# A minibinder against a pentacotripeptide-repeat surface

The binder covers a largely helical surface, with nonpolar side chains among acidic ones, on the pentacotripeptide-repeat region of a PRORP domain-containing protein from fabids.

Target sequence: MPCLIRFNKKMDNMKVHPDEITYNTLMQGYCREGKVEEARKLLDEMKRRGIKPDHISYNTIISGYSKRGDMKDAFRVRDEMMTTGFDPTILTYNALIQGLCKNREGEHAEELLKEMVSKGITPDDSTYLSIIEAMEKVDDLEENVDK

Starting binder: SLSKSMSKTLPKLMKENLRKEAKRLIKLVEGPDADVDDYDDDELEAKFEELVEQFEKSKSFKKSELDEEIDEFIDSYNKLSKAAEAFVKYVESQ

Computed backbone of the complex, before any changes:
């Protein structure tokens, strides 16, 4: 059981209840520590307590999975986001595209880039620089592996 | 490979993005009815640079909301231009 959730129960002496901002802050903290599964548990707890996740909630978890290369889980959370009624944002697309590029799934990353444009979401410099950096790294790795 | 997948798509999208930002600035300064859709790349870039130069000469210590919005568009365009330069350097290194 996460210590912060236990603290909320024990420290409810001022009738302060966790809200959306508190959960999002905790999830971001766990993701910075590489503990994406703990952040995922907080997202589920948030739902169980009747606190509706928002774009920040979903994008935090998607980014966490994507940075680890766990693209299957990243897309599952993206699908949950959409089922709940939240459309992907530029942050959502940038996180997924960056993760796909790092996983050498260039064709899938290109499909997502075209999809975001078709939905009226304009790529920014972060989108382009992430792809260019990944292109450089993949070229280096392919050259070294073959030798 | 990633390089083959992106080598044709990226420059098209970055050019479209740069054109879009230049047009947005021109319409912000000259009005939403400014006739910029038929400008080629050279005309857009020249007009954009002209407006940036005029804006920097007229800028005051008391920034208006419009001045802040113009600064944001200029910053966005410059960041996109730097990303496009990074792509060109990548291609030249091939």
């Amino acid at each position: 059981m996460p210590c912060l959730i236990r603290f909320n129960k024990k420290m409810d002496n001022m009738k302060v209840h966790p809200d959306e901002i508190t959960y999002n802050t905790l999830m971001q903290g766990y993701c910075r520590e590489g503990k994406v599964e703990e952040a995922r548990k907080l997202l589920d707890e948030m739902k169980r307590r009747g606190i509706k996740p928002d774009h920040i909630s979903y994008n935090t978890i998607i980014s966490g999975y994507s940075k680890r290369g766990d693209m299957k889980d990243a897309f599952r959370v993206r699908d949950e986001m959409m089922t709940t009624g939240f459309d992907p944002t530029i942050l959502t697309y940038n996180a997924l595209i960056q993760g796909l590029c790092k996983n050498r799934e260039g064709e899938h990353a290109e499909e997502l880039l075209k999809e975001m444009v078709s939905k009226g979401i304009t790529p920014d410099d972060s989108t382009y620089l992430s792809i260019i950096e990944a292109m450089e790294k993949v070229d280096d790795l392919e050259e070294n592996v073959d030798k | 490979s990633l390089s083959k997948s992106m080598s044709k798509t990226l420059p098209k999208l970055m050019k479209e993005n740069l054109r879009k930002e230049a047009k947005r600035l021109i319409k912000l300064v000259e009005g939403p009815d400014a006739d910029v859709d038929d400008y080629d790349d050279d005309e857009l870039e020249a007009k954009f640079e002209e407006l940036v130069e005029q804006f920097e000469k007229s800028k005051s210590f008391k920034k208006s909301e419009l001045d802040e919005e113009i600064d944001e568009f200029i910053d966005s365009y410059n960041k996109l231009s730097k990303a496009a330069e990074a792509f060109v350097k990548y291609v030249e290194s091939q």

The binder has 94 residues, so every residue numbered above 100 is the target's. All structures and binding outcomes here come from computation, not measurement. Each trial edits the parent sequence, meaning the best design so far.

## Helix 1 and its neighbors on helix 3

Trial 1, Leu13Thr, replaces a leucine on binder helix 1 that rests against target Leu113, Val117 and Tyr128. The variant is predicted to bind far less tightly than the parent sequence. No reliable pose emerges; threonine is probably too short and polar for this patch.

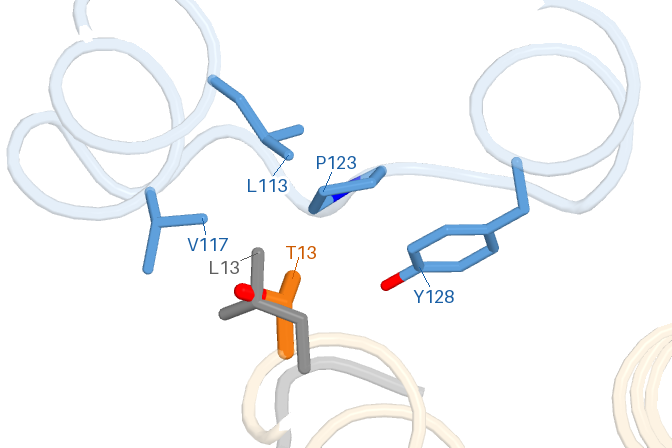
Leu13Thr laid onto the earlier pose, with the old side chain gray, the new one orange, and target Leu113, Val117 and Tyr128 blue. Each close-up shows one of several predicted models, with close polar atoms joined by dashes; only those that persist from model to model count as bonds in the text.

In trial 2, Asn17Thr changes the binder residue that hydrogen-bonds to the backbone of target Pro123. Following this edit, binding is expected to be much weaker. The binder's placement becomes uncertain, perhaps because threonine cannot reach as far as the amide.

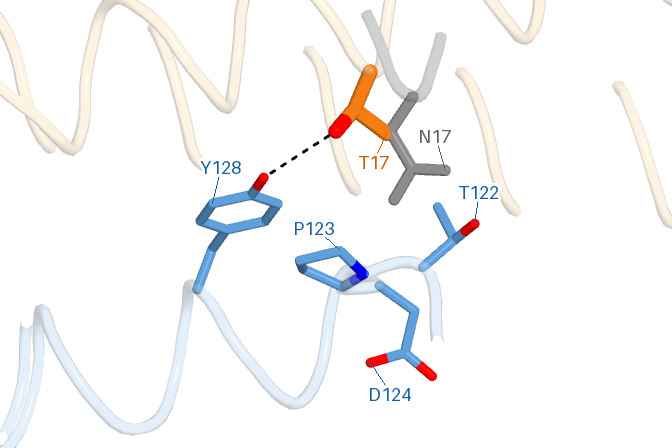
Asn17Thr beside target Thr122, Pro123, Asp124 and Tyr128.

Trial 3, Met14Gln + Phe87Leu, alters a helix 1 contact with target Tyr128 and a helix 3 contact with Ile132. With both edits, the modeled complex is far less stable. It has no dependable geometry, and either edit could be costing nonpolar packing.

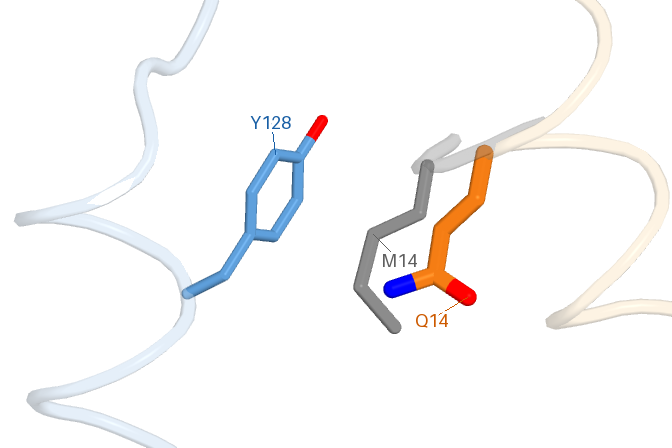
Met14Gln laid onto the earlier pose beside target Tyr128.

Trial 4 makes Met6Phe, where the binder's methionine touches target Ala109, Glu110, Leu113, Ile131 and Met135. Predicted association is favored over the parent sequence, and the edit is carried forward. The ring trades Met135 for Cys101 and plausibly fills this mostly nonpolar site better. Elsewhere, binder Leu2 gains contact with Val138, Ser5 with Gly106, and Ala86 with Ile132.

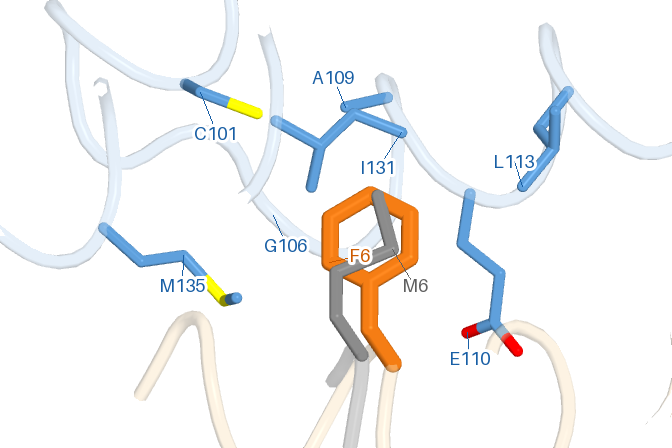
Met6Phe among target Cys101, Ala109, Leu113, Ile131 and Met135.

Trial 5 is Leu10Ile + Tyr90Met. Binder Leu10 lies against target Tyr128 and Ile131, while Tyr90, on helix 3, touches Met135 and Glu136 and hydrogen-bonds to Asp139. This variant is computed to bind far less tightly. Ile10 keeps its partners, but Met90 loses Asp139, and target Tyr128 loses its contact with Asn17 and its hydrogen bond to the Leu13 backbone. Either the altered branching or the missing phenol could be responsible.

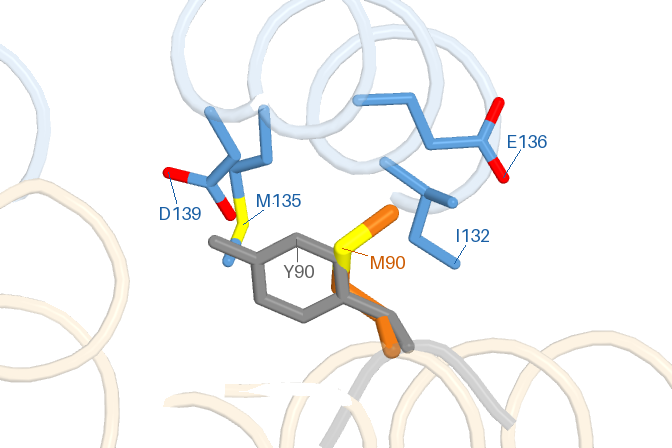
Tyr90Met beside target Met135, Glu136 and Asp139.

Trial 6, Phe6Leu + Leu13Gln, replaces the ring beside target Cys101 and the leucine on the Val117 patch. After these edits, the binder is expected to hold much less tightly. No convincing pose remains. Both reduce nonpolar surface, a likely cost that cannot be assigned to either alone.

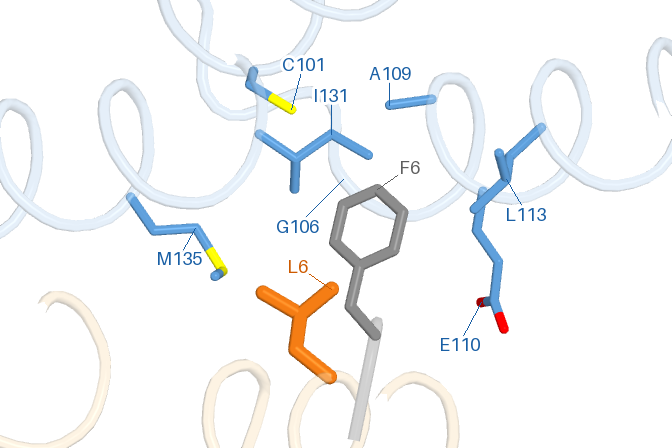
Phe6Leu laid onto the earlier pose near target Cys101, Leu113 and Ile131.

## The acidic edge and the nonpolar center

Trial 7, Phe61Gly + Ala86Arg, changes a binder loop residue with no persistent target contact and a helix 3 alanine touching Ile132. With this pair, the complex is predicted to be more stable, and both edits join the parent sequence. Arg86 keeps Ile132 and forms salt bridges with target Glu133 and Glu136, while Tyr90 gains a hydrogen bond to the Met135 backbone. Charge pairing is the likeliest explanation, though Gly61, still without a steady partner, could contribute indirectly.

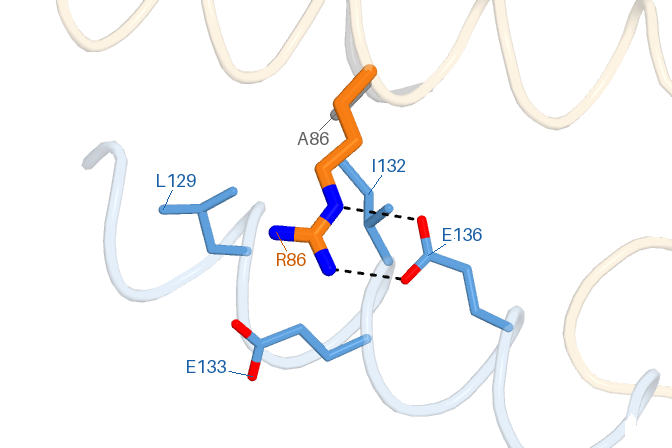
Ala86Arg beside target Ile132, Glu133 and Glu136.

Trial 8, Leu13Ala, trims the side chain that meets target Leu113, Val117 and Tyr128. Modeled association is strongly disfavored relative to the parent sequence. The binder cannot be placed reliably. Since alanine adds no polar group, lost bulk seems enough to upset this site.

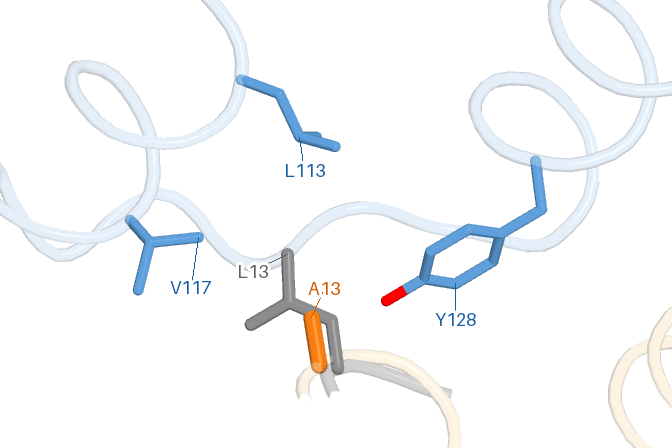
Leu13Ala laid onto the earlier pose against target Leu113, Val117 and Tyr128.

Trial 9, Phe6Met + Leu80His, replaces the ring touching target Cys101 and a helix 3 leucine touching Asp124 and Tyr128. The variant is predicted to bind less tightly. Met6 swaps Cys101 back for Met135, and His80 keeps only Tyr128. Arg86 gains packing against Glu133, but Leu2 loses Val138 and Tyr90 its hydrogen bond. Reversing trial 4 probably contributes, although the histidine's share is unknown.

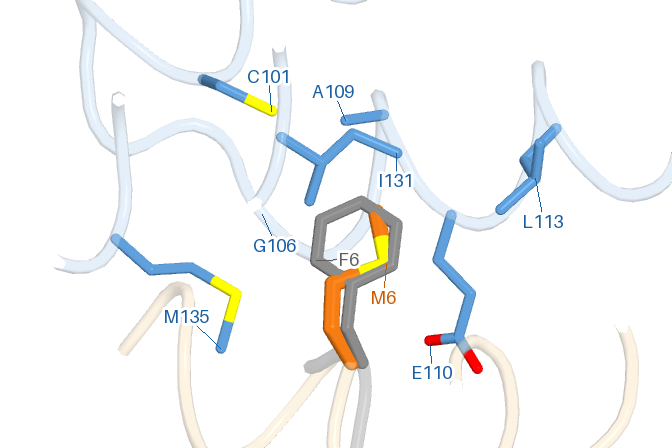
Phe6Met among target Cys101, Leu113, Ile131 and Met135.

## Around target Met135

Trial 10 is Lys20His + Tyr90Phe. Binder Lys20 only grazes target Thr122, while Tyr90 rests on Met135 and Glu136 and bonds to the Met135 backbone. Following these edits, expected binding is about as tight as before, so the parent sequence stays. His20 has no lasting contact, and Phe90 loses the hydrogen bond but adds packing against Asp139 and Asp140. The ring may therefore matter more than its hydroxyl.

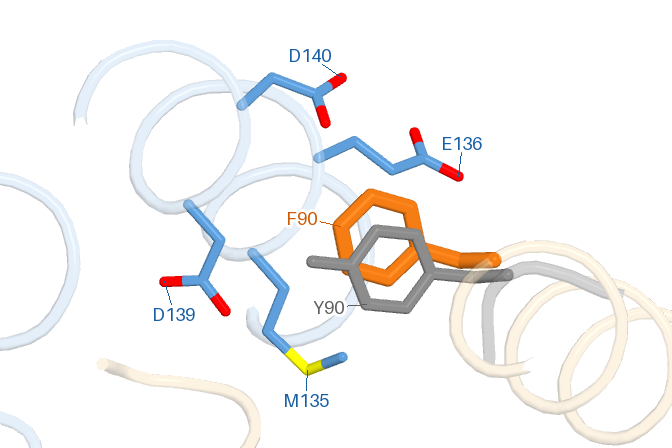
Tyr90Phe beside target Met135, Glu136, Asp139 and Asp140.

Trial 11 makes Leu2Met at the start of helix 1, where leucine meets target Cys101, Ala134, Met135 and Val138. With methionine there, the computed complex is less stable. Met2 picks up Arg104 and Gly106 but leaves Ala134, and Tyr90 loses its hydrogen bond. Compact leucine may seat this end better than a flexible chain does.

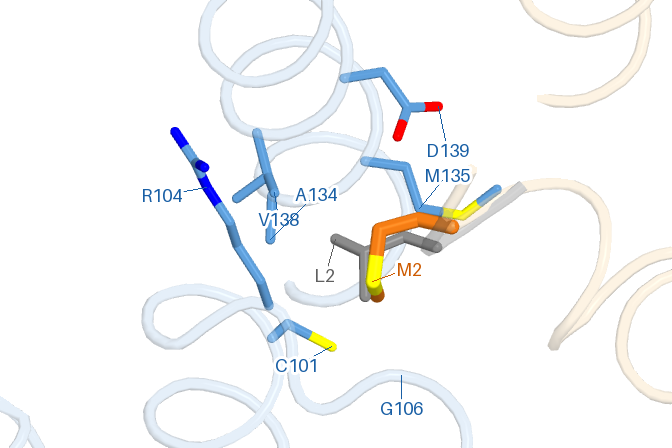
Leu2Met among target Cys101, Arg104, Ala134, Met135 and Val138.

## Along the face of helix 1

Trial 12, Leu10Phe + Lys79Glu, changes the leucine against target Tyr128 and Ile131 and a helix 3 lysine against Asp125. This variant is predicted to bind much more weakly. Phe10 additionally reaches Ile132 and binder Lys20 hydrogen-bonds to Thr122, but the Leu13 backbone loses its bond to Tyr128, and Glu79 puts negative charge beside Asp125. Crowding and repulsion are both plausible.

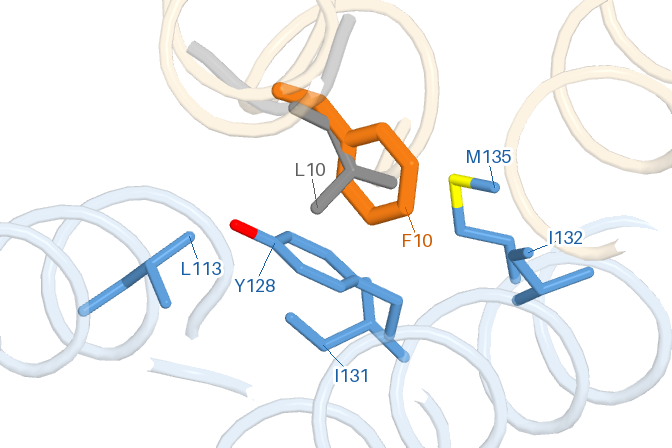
Leu10Phe beside target Tyr128, Ile131 and Ile132.

Trial 13, Ser3Asn + Leu13Ile, alters a serine that brushes target Met135 and Asp139 and the leucine on Leu113, Val117 and Tyr128. After these edits, binding is expected to weaken. Asn3 rests on Met135, and Ile13 keeps all three partners but loses its backbone hydrogen bond. Phe6 also leaves Cys101, Asn17 stops packing against Tyr128, and Tyr90 loses its bond to Met135. Isoleucine's branching may shift the helix, though Asn3 could too.

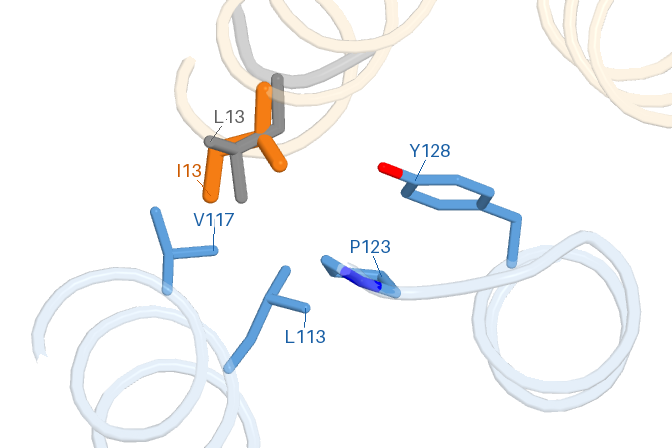
Leu13Ile against target Leu113, Val117 and Tyr128.

Trial 14 makes Leu10Phe alone, again replacing the leucine on target Tyr128 and Ile131. With this single edit, the modeled complex is far less stable. No trustworthy pose emerges, which suggests that the ring is too bulky here and that trial 12 can be explained without charge repulsion.

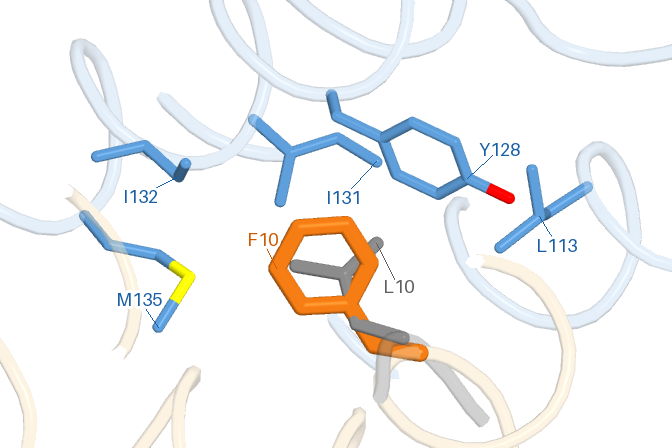
Leu10Phe among target Leu113, Tyr128, Ile131 and Ile132.

Trial 15, Ser3Ile, replaces the serine in light contact with target Met135 and Asp139. Predicted association is on par with the parent sequence, which is retained. Isoleucine only skims the same residues, so its extra nonpolar surface probably goes unused.

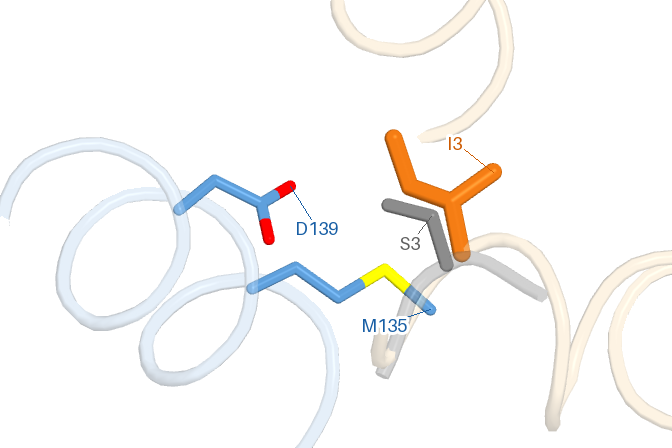
Ser3Ile near target Met135 and Asp139.

## The whole interface

The best design carries Met6Phe + Phe61Gly + Ala86Arg. Its interface is modeled with confidence, and it is predicted to bind more tightly than the starting binder.

Final sequence: SLSKSFSKTLPKLMKENLRKEAKRLIKLVEGPDADVDDYDDDELEAKFEELVEQFEKSKSGKKSELDEEIDEFIDSYNKLSKAAERFVKYVESQ

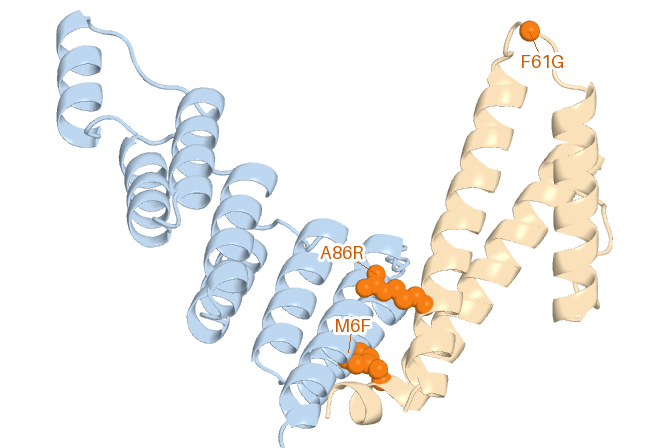
The final complex, with the target pale blue, the binder pale orange, and side chains that differ from the start as orange spheres.

The predictions favor a closely fitted nonpolar face on binder helix 1: leucine at 2, phenylalanine at 6 reaching target Cys101, and leucines at 10 and 13 around Tyr128, with Asn17 bonding to the Pro123 backbone. On helix 3 they favor arginine at 86 beside target Glu133 and Glu136, and an aromatic ring at 90. Those two preferences rest on paired edits, as does the case for keeping binder Met14, Lys79, Leu80 and Phe87.

Position 3 accepts serine or isoleucine. The predictions argue against small or polar residues at 13, phenylalanine at 10, threonine at 17, methionine at 2 and, less certainly, negative charge beside target Asp125.